Engineer: The target is a four helix bundle protein from Archaea, with this sequence: MQDFKKLKVWQESRELVKEIYKITEKFPMNEQYGITSQMRRAVTSISANIAEGCGKATQKEFRRFLVIANGSNKEVENFLIISNDLGYVNGVQLGEISQRYEKIGKMLTSLIKKLR

The starting binder is: SREEAKRRAVALLKADDGDDAGPFLFSPERRDLRAAYGGDMDAALRALLADPEVPESKKQMLRDIFVVN

The predicted pose of the binder on its target:
Amino acid sequence: MQDFKKLKVWQESRELVKEIYKITEKFPMNEQYGITSQMRRAVTSISANIAEGCGKATQKEFRRFLVIANGSNKEVENFLIISNDLGYVNGVQLGEISQRYEKIGKMLTSLIKKLR
Amino acid sequence: SREEAKRRAVALLKADDGDDAGPFLFSPERRDLRAAYGGDMDAALRALLADPEVPESKKQMLRDIFVVN
């Protein structure tokens, strides 16, 4: 079993959660059960699945949860692009946040490859 | 002892040809190393990173994965 707090990718996902919660505070109230809710579910799923994977006894199970986390990271990317299309997130904000989820995606892909 | 646990962990890292993390992360050697350092994996990791017998590719793998204080 692994200590998720010592994983760089978990620390990056923790920061992305903060960023997503902050930026979605300004979304219209009519989205509170729409894209706001979906983005917050997706981003918290990244860190949650990394942490759950660290509780597994086998390399195969650890890897499986990292793959799930990577899927959730892609969902966050999707929702941010859509939020920009809808005018909720401007290009500067999208550019800043994209550095984080792109870094997380690279770290997850690299770690998954090292756990085959 | 710490030295013996480290020697075993280093031997495992040297024996693995690839950059795969699984053989080390789920090994008795890692478990024993953690125990020898009283659960202080930061100190254990620093010891591995400082050891010239650990291949640089393996040091970089550990740095890419772990926060080291």

Analyst: All structures and binding effects discussed here are computed predictions, not measurements.

Engineer: The first step changes the binder's Pro23 to Lys. The proline, in helix 2, only grazes target Gln59. Is binding lower or higher afterward?

Analyst: Neither; predicted binding is essentially the same. Lysine also just grazes Gln59. Binder Asp20 gains a hydrogen bond to that residue, while binder Met61 loses its packing against target Lys114. Position 23 seems too peripheral to matter much, and the starting design remains the running best.

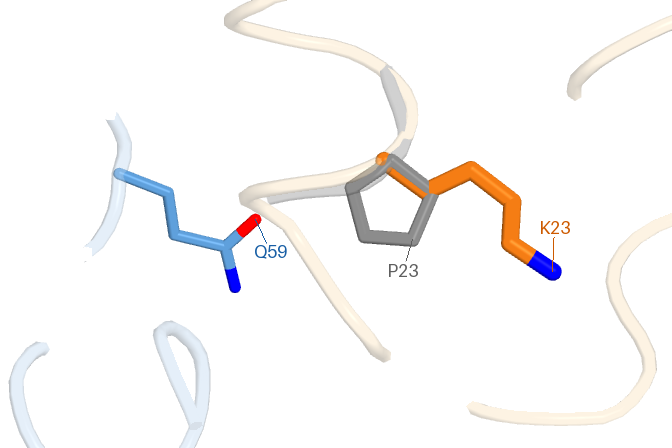
Binder Pro23 to Lys beside target Gln59, with the old side chain gray, the new one orange and the target blue. The close-ups each come from a single predicted structure, whose polar contacts are dashed; only those that persist from model to model count as bonds in the text.

Engineer: Next come Ala9 to Val and Arg30 to Tyr in the binder. Ala9, in helix 1, has no stable target contact, and Arg30, in helix 3, hydrogen bonds to target Gln2. Does binding improve on the running best?

Analyst: Yes, predicted binding improves, and both substitutions are kept. Val9 makes no lasting contact, and Tyr30 only brushes Gln2. Elsewhere, binder Arg34 gains a hydrogen bond to the backbone of target Met1, and target Lys6 gains packing from binder Met41 and a backbone hydrogen bond from binder Val67. Binder Met61 loses its packing on target Lys114. The pair may help indirectly, by shifting how the binder sits.

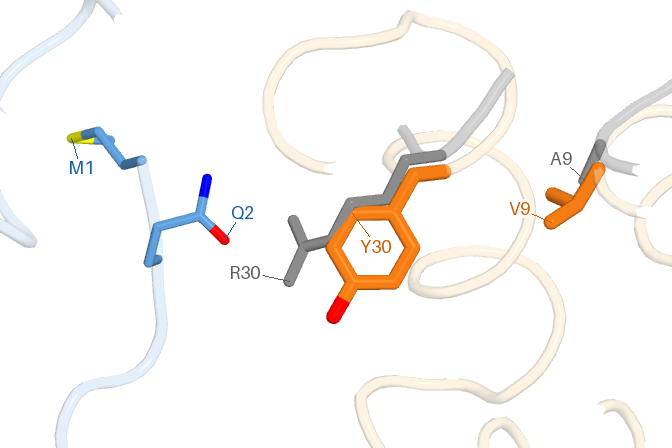
Binder Arg30 to Tyr and Ala9 to Val, with target Met1 and Gln2.

Engineer: Binder Leu25, in helix 2, rests against target Gln2 and hydrogen bonds to it through its backbone, while binder Arg34 has that bond to Met1. What's the outcome of Leu25 to Tyr with Arg34 to Lys?

Analyst: A large predicted reduction, so neither is kept. Tyr25 lies against target Phe62 instead, Lys34 has no steady partner, and binder Ala21 loses its backbone bond to target Lys114. The bulky ring may displace helix 2, and lysine may lack arginine's reach.

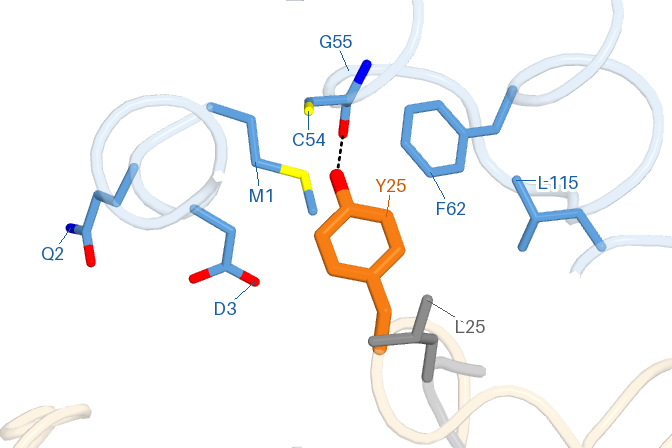
Binder Leu25 to Tyr, with target Gln2, Phe62 and Leu115.

Engineer: Is binding lower or higher after Arg34 to Glu alone, again replacing the binder arginine that bonds to target Met1?

Analyst: Lower, by prediction, so Arg34 stays. Glutamate finds no stable contact, and binder Met41 comes off target Lys6. Arginine can donate a hydrogen bond to a backbone carbonyl and glutamate cannot, which plausibly explains the loss.

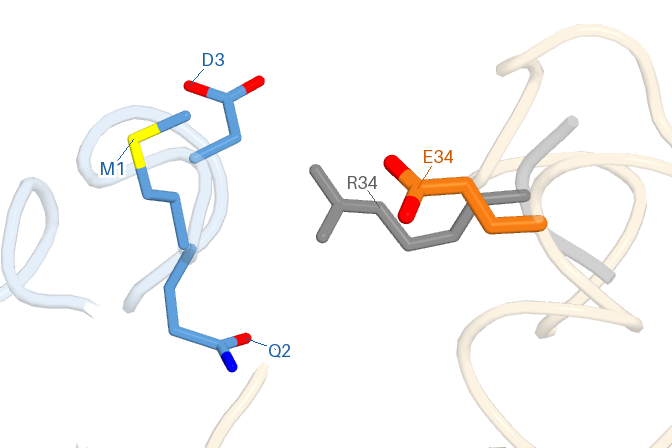
Binder Arg34 to Glu, with target Met1, Gln2 and Asp3.

Engineer: Binder Phe66, in the loop after helix 5, packs against target Lys6 and Leu7, and binder Leu25 sits on target Gln2. Does Leu25 to Tyr with Phe66 to Asp improve binding?

Analyst: No, predicted binding declines sharply, and the pair is dropped. The binder has no reliable placement, so its new contacts cannot be read. Trading an aromatic ring for a small charged group probably removes useful packing, though Tyr25 may share the blame.

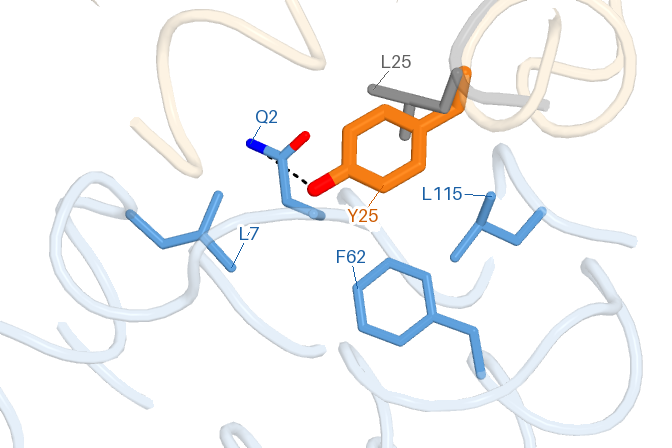
Binder Leu25 to Tyr, with target Gln2, Leu7, Phe62 and Leu115.

Engineer: What's the outcome of Ala21 to Gly with Phe66 to Tyr? Binder Ala21 bonds backbone to backbone with target Lys114, and the phenylalanine covers target Lys6 and Leu7.

Analyst: A large reduction in modelled binding; both are discarded. Tyr66 keeps the same partners, but Gly21 loses the backbone bond and binder Arg34 lets go of target Met1. Binder Met61 and Ile65 gain packing on Lys114. Flexible glycine may loosen helix 2, and the tyrosine hydroxyl may be costly to bury, but this step cannot separate the two.

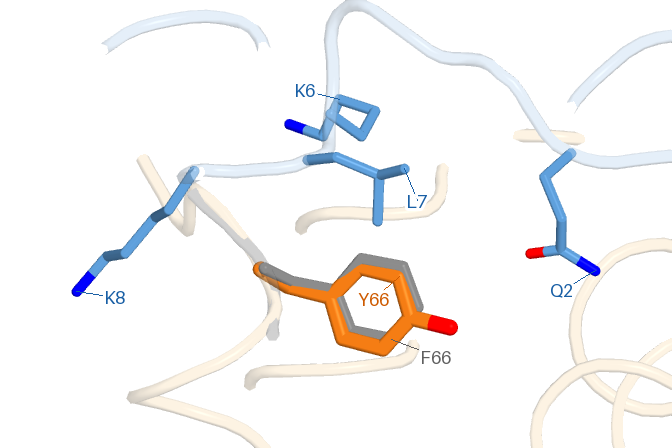
Binder Phe66 to Tyr, with target Gln2, Lys6, Leu7 and Lys8.

Engineer: Binder Ile65, in helix 5, shares a backbone hydrogen bond with target Lys8 and packs against target Leu111. Is binding lower or higher after Ile65 to Val?

Analyst: It is predicted to be lower, so isoleucine stays. Valine preserves the backbone bond but loses the contact with Leu111. It is one carbon smaller and apparently too short to reach that hydrophobic surface.

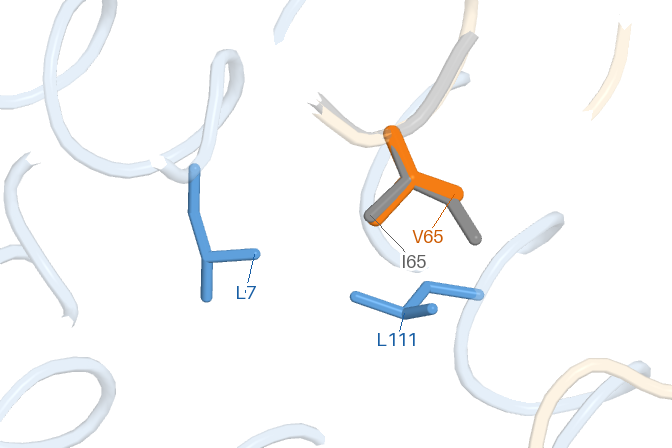
Binder Ile65 to Val, with target Leu7 and Leu111.

Engineer: Binder Asp19, in a loop, lightly touches target Lys114, while binder Phe66 lies on target Lys6 and Leu7. Does Asp19 to Trp with Phe66 to Tyr improve on the running best?

Analyst: No, computed binding declines steeply, and neither is retained. Trp19 still only skims Lys114 and Tyr66 packs where phenylalanine does, so the contacts don't explain the drop. Both designs with Tyr66 fare badly, which casts suspicion on its hydroxyl, but each carries another substitution.

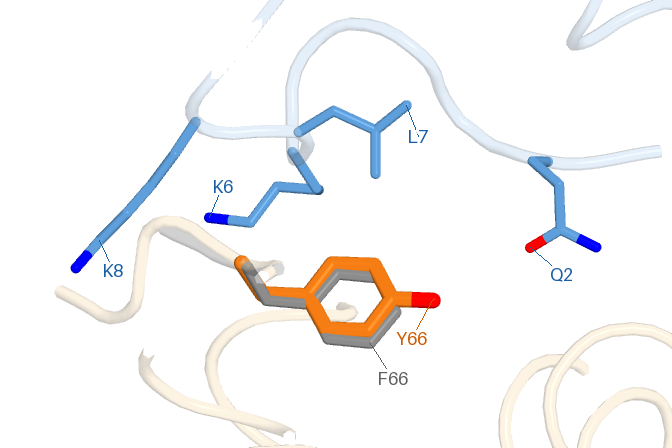
Binder Phe66 to Tyr, with target Lys6, Leu7 and their neighbors.

Engineer: What's the outcome of Ile65 to Tyr with Phe66 to His? The binder's isoleucine contacts target Lys8 and Leu111, and its phenylalanine target Lys6 and Leu7.

Analyst: A large predicted reduction, leaving the running best unchanged. No dependable bound arrangement emerges. Tyrosine may crowd the space by Leu111, while the smaller, more polar histidine may cover Leu7 poorly.

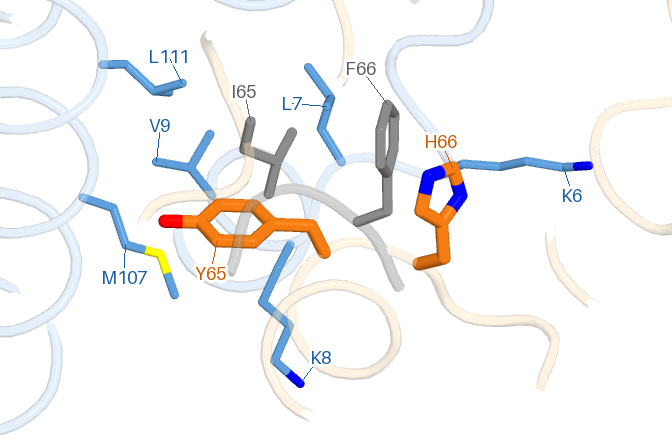
Binder Ile65 to Tyr and Phe66 to His, with target Lys6, Leu7, Lys8 and Leu111.

Engineer: Binder Phe26, in helix 2, nestles against target Ala57, Thr58, Gln59 and Phe62, next to binder Leu25 on target Gln2. Is binding lower or higher after Leu25 to Met with Phe26 to His?

Analyst: Much lower in the prediction, so both are dropped. Met25 keeps the Gln2 contacts and adds Phe62, while His26 loses Ala57 and retains the rest. The site may need a larger, less polar ring, although a cost from the flexible methionine cannot be excluded.

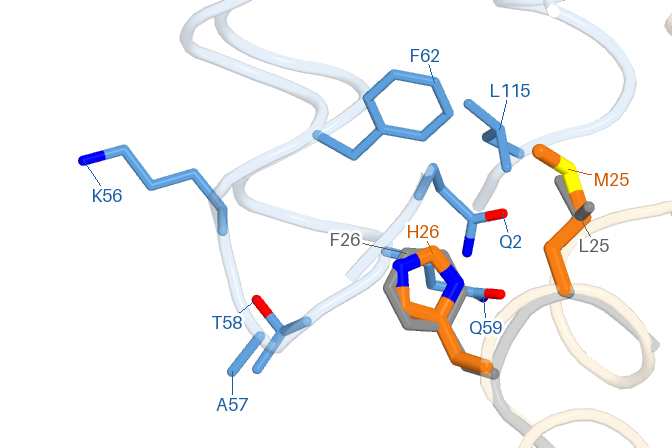
Binder Phe26 to His and Leu25 to Met, with target Gln2, Ala57, Thr58, Gln59 and Phe62.

Engineer: Binder Tyr30 brushes target Gln2, and binder Phe66 rests on target Lys6 and Leu7. Does Tyr30 to Gln with Phe66 to Trp improve binding?

Analyst: No, expected binding declines greatly, and the pair is set aside. Gln30 remains marginal, and Trp66 extends its packing to Gln2. Binder Asp19 and Met61 gain packing on target Lys114, but binder Met41 leaves Lys6. Added contacts need not mean a better fit: tryptophan may be too bulky, or Tyr30 may matter indirectly.

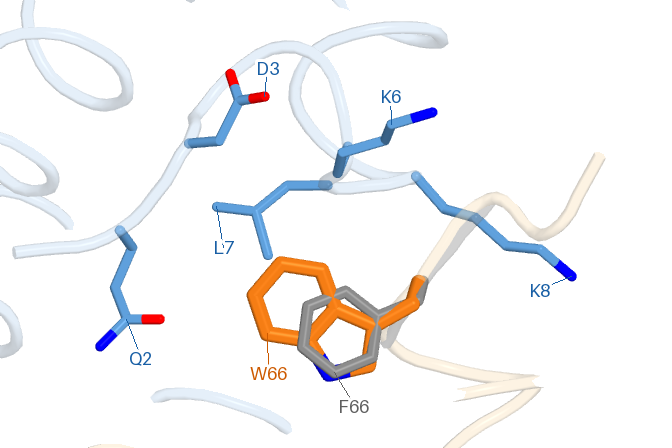
Binder Phe66 to Trp, with target Gln2, Lys6 and Leu7.

Engineer: What's the outcome of binder Phe26 to Leu alone, replacing the ring that lies against target Ala57, Thr58, Gln59 and Phe62?

Analyst: A large reduction in predicted binding, so Phe26 stays. The binder can no longer be placed with confidence. Since leucine is also hydrophobic, this patch probably needs the size and flat shape of the ring too.

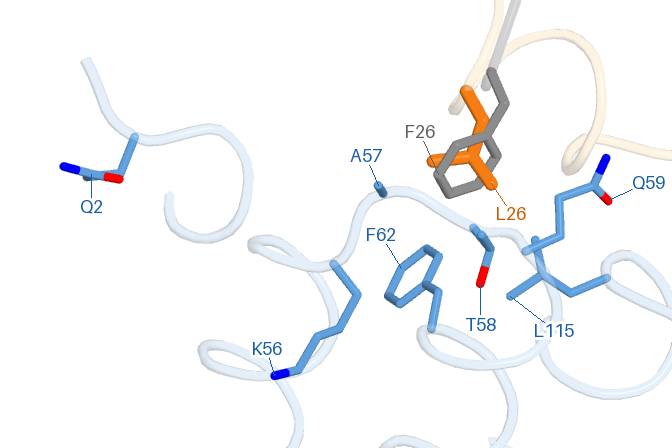
Binder Phe26 to Leu, with target Ala57, Thr58, Gln59 and Phe62.

Engineer: Binder Gly22, in helix 2, bonds backbone to backbone with target Lys114. Is binding lower or higher after Gly22 to Ser?

Analyst: Far lower, as modelled, and glycine is retained. Serine keeps that bond, adds a side-chain hydrogen bond to the Lys114 backbone and packs against target Leu115. Binder Ala21 also gains packing on Lys114. These gains don't explain the result; perhaps a side chain strains such a close backbone approach.

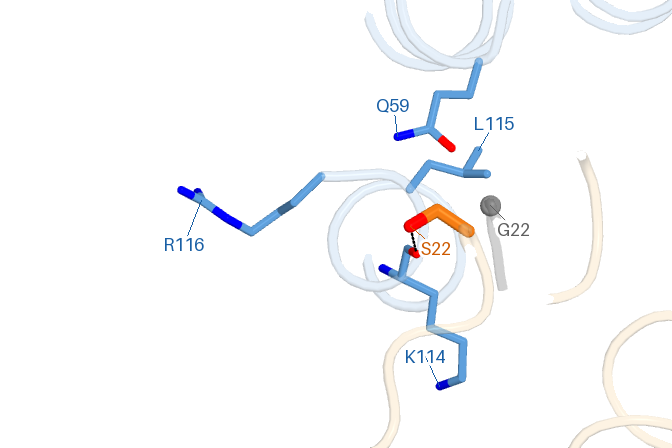
Binder Gly22 to Ser, with target Gln59, Lys114, Leu115 and Arg116.

Engineer: Binder Ala44, in helix 4, has no lasting contact with the target. Does Ala44 to Met improve on the running best?

Analyst: Yes, predicted binding improves, and Met44 is carried forward. It makes no steady target contact either, so the interface offers no explanation. The longer hydrophobic side chain might stabilize the binder's own fold.

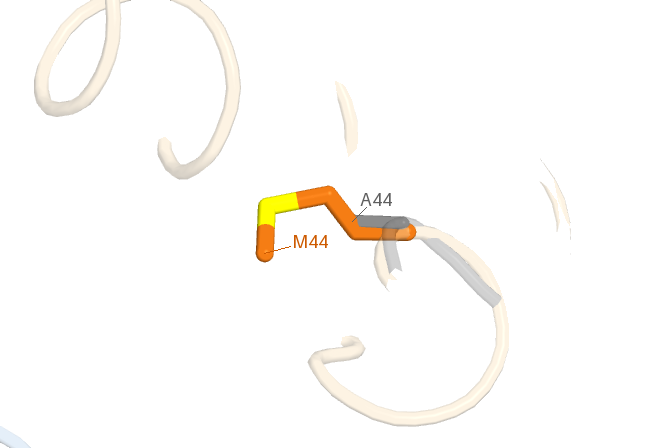
Binder Ala44 to Met, with no target residue near enough to draw.

Engineer: Binder Arg63, in helix 5, hydrogen bonds through its backbone to target Lys8. Binder Val67, in the following loop, has backbone bonds to target Lys6 and packs against both lysines. What's the outcome of Arg63 to Tyr with Val67 to Tyr?

Analyst: A large computed reduction; neither is kept. Tyr63 preserves its backbone bond. Tyr67 still pairs with the Lys6 backbone but loses the other hydrogen bonding there, and packs against target Gln11 in place of the lysines. Compact valine may fit their hydrocarbon stems better, though losing Arg63 could also matter.

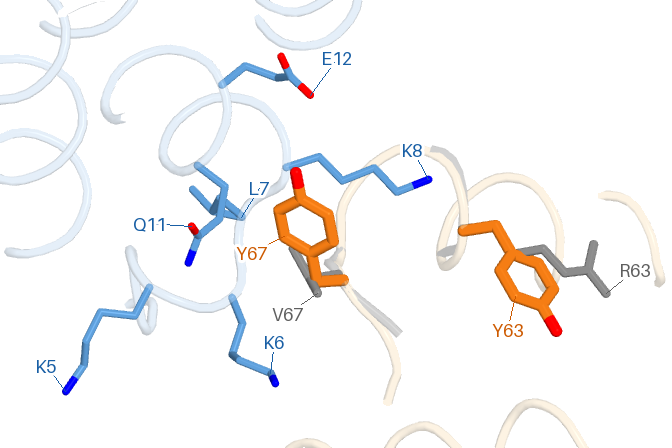
Binder Val67 to Tyr and Arg63 to Tyr, with target Lys6, Lys8 and Gln11.

Engineer: Is binding lower or higher after Asp19 to Trp with Arg63 to Tyr? The binder's aspartate skims target Lys114, and its arginine has the backbone bond to target Lys8.

Analyst: Much lower by prediction, so both are rejected. Trp19 has no stable contact, and Tyr63 keeps the bond. So small a contact change leaves the drop unexplained. Replacing charged residues with large aromatics might disturb the binder itself.

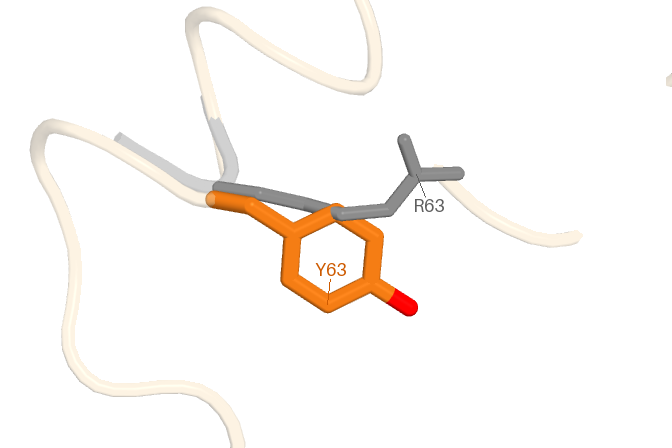
Binder Arg63 to Tyr, with no target residue near enough to draw.

Engineer: The binder's Arg8, in helix 1, makes no steady target contact, and its Pro23 grazes target Gln59. Does Arg8 to Lys with Pro23 to Lys improve binding?

Analyst: Yes, modelled binding improves, and both join the running best. Neither lysine gains a contact, but binder Asp19 and Ala21 now pack against target Lys114, suggesting a subtle adjustment near the start of helix 2. Pro23 to Lys alone is neutral in the starting design, so the gain could reflect Arg8 to Lys, the combination or the changed background.

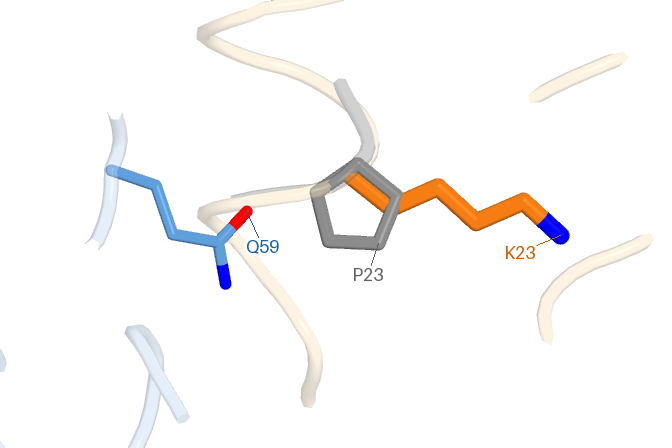
Binder Pro23 to Lys, with target Gln59.

Engineer: What's the outcome of Gly22 to Ala with Phe66 to Met? The binder's glycine bonds to the backbone of target Lys114, and its phenylalanine covers target Lys6 and Leu7.

Analyst: A large predicted reduction, and the pair is dropped. Ala22 meets target Gln59 and Leu115 but loses its bond to Lys114, as does binder Ala21, and binder Asp19 stops packing there. Met66 only brushes target Lys6, Leu7 and Lys8. Both sites may suffer, with the added methyl prying the backbones apart and methionine failing to fill the ring's place.

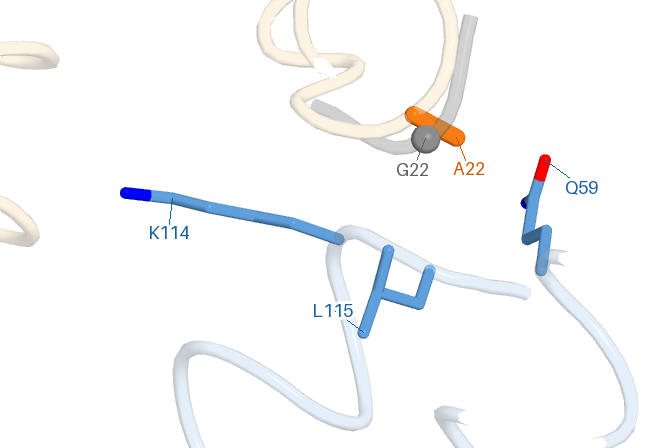
Binder Gly22 to Ala, with target Gln59, Lys114 and Leu115.

Engineer: Binder Phe26 sits against target Ala57, Thr58, Gln59 and Phe62, and binder Met41, in helix 4, against target Lys6. Is binding lower or higher after Phe26 to Asn with Met41 to Asp?

Analyst: Far lower in the prediction, so neither is adopted. The binder's position is too uncertain to assign contacts. Small polar side chains probably sacrifice packing at both sites, and any attraction between Asp41 and Lys6 seems insufficient to compensate.

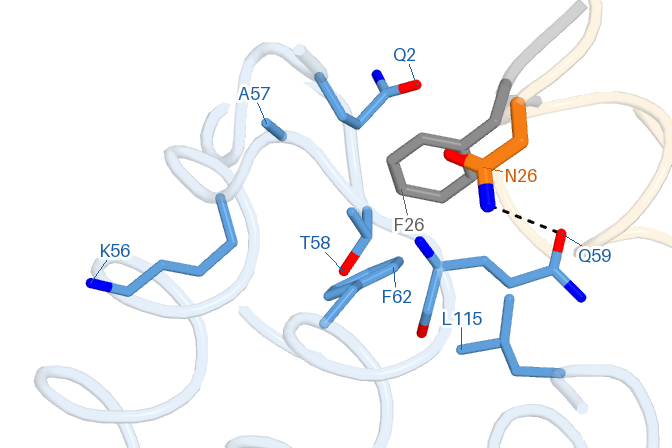
Binder Phe26 to Asn, with target Ala57, Thr58, Gln59 and Phe62.

Engineer: Which design is best overall?

Analyst: The one carrying Arg8 to Lys, Ala9 to Val, Pro23 to Lys, Arg30 to Tyr and Ala44 to Met. It is predicted to bind far better than the start, with a confidently modelled interface. Its sequence is: SREEAKRKVVALLKADDGDDAGKFLFSPEYRDLRAAYGGDMDAMLRALLADPEVPESKKQMLRDIFVVN

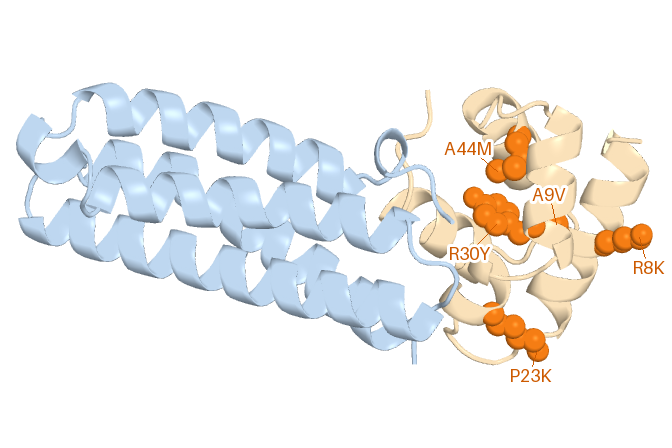
The final complex, with the target pale blue, the binder pale orange and side chains that differ from the start as orange spheres.

Engineer: What does this target want from a binder?

Analyst: The predictions favor closely fitted hydrophobic side chains: binder Phe26 against target Ala57, Thr58, Gln59 and Phe62, binder Ile65 reaching target Leu111, binder Phe66 over target Lys6 and Leu7, and a compact binder Val67 against target Lys6 and Lys8. Single substitutions support the choices at 26 and 65, whereas the evidence at 66 and 67 comes only from pairs.

They also favor preserving the backbone hydrogen bonds from binder Ala21 and Gly22 to target Lys114, from binder Leu25 to target Gln2, and from binder Arg63, Ile65 and Val67 to the target's Lys6 to Lys8 stretch. Around these, binder Arg34 bonds to target Met1. Target Lys6 meets binder Met41 and Asp42, and target Lys114 meets binder Met61 and Asp19, giving each lysine a methionine to pack against and an aspartate for a salt bridge.

The predictions argue against adding a side chain at binder position 22, removing the ring at 26, reversing the charge at 34 or shortening 65, and they suggest caution with bulkier aromatics at established contacts. The predicted gains all come from substitutions whose new side chains touch the target little or not at all, with the central contacts left intact.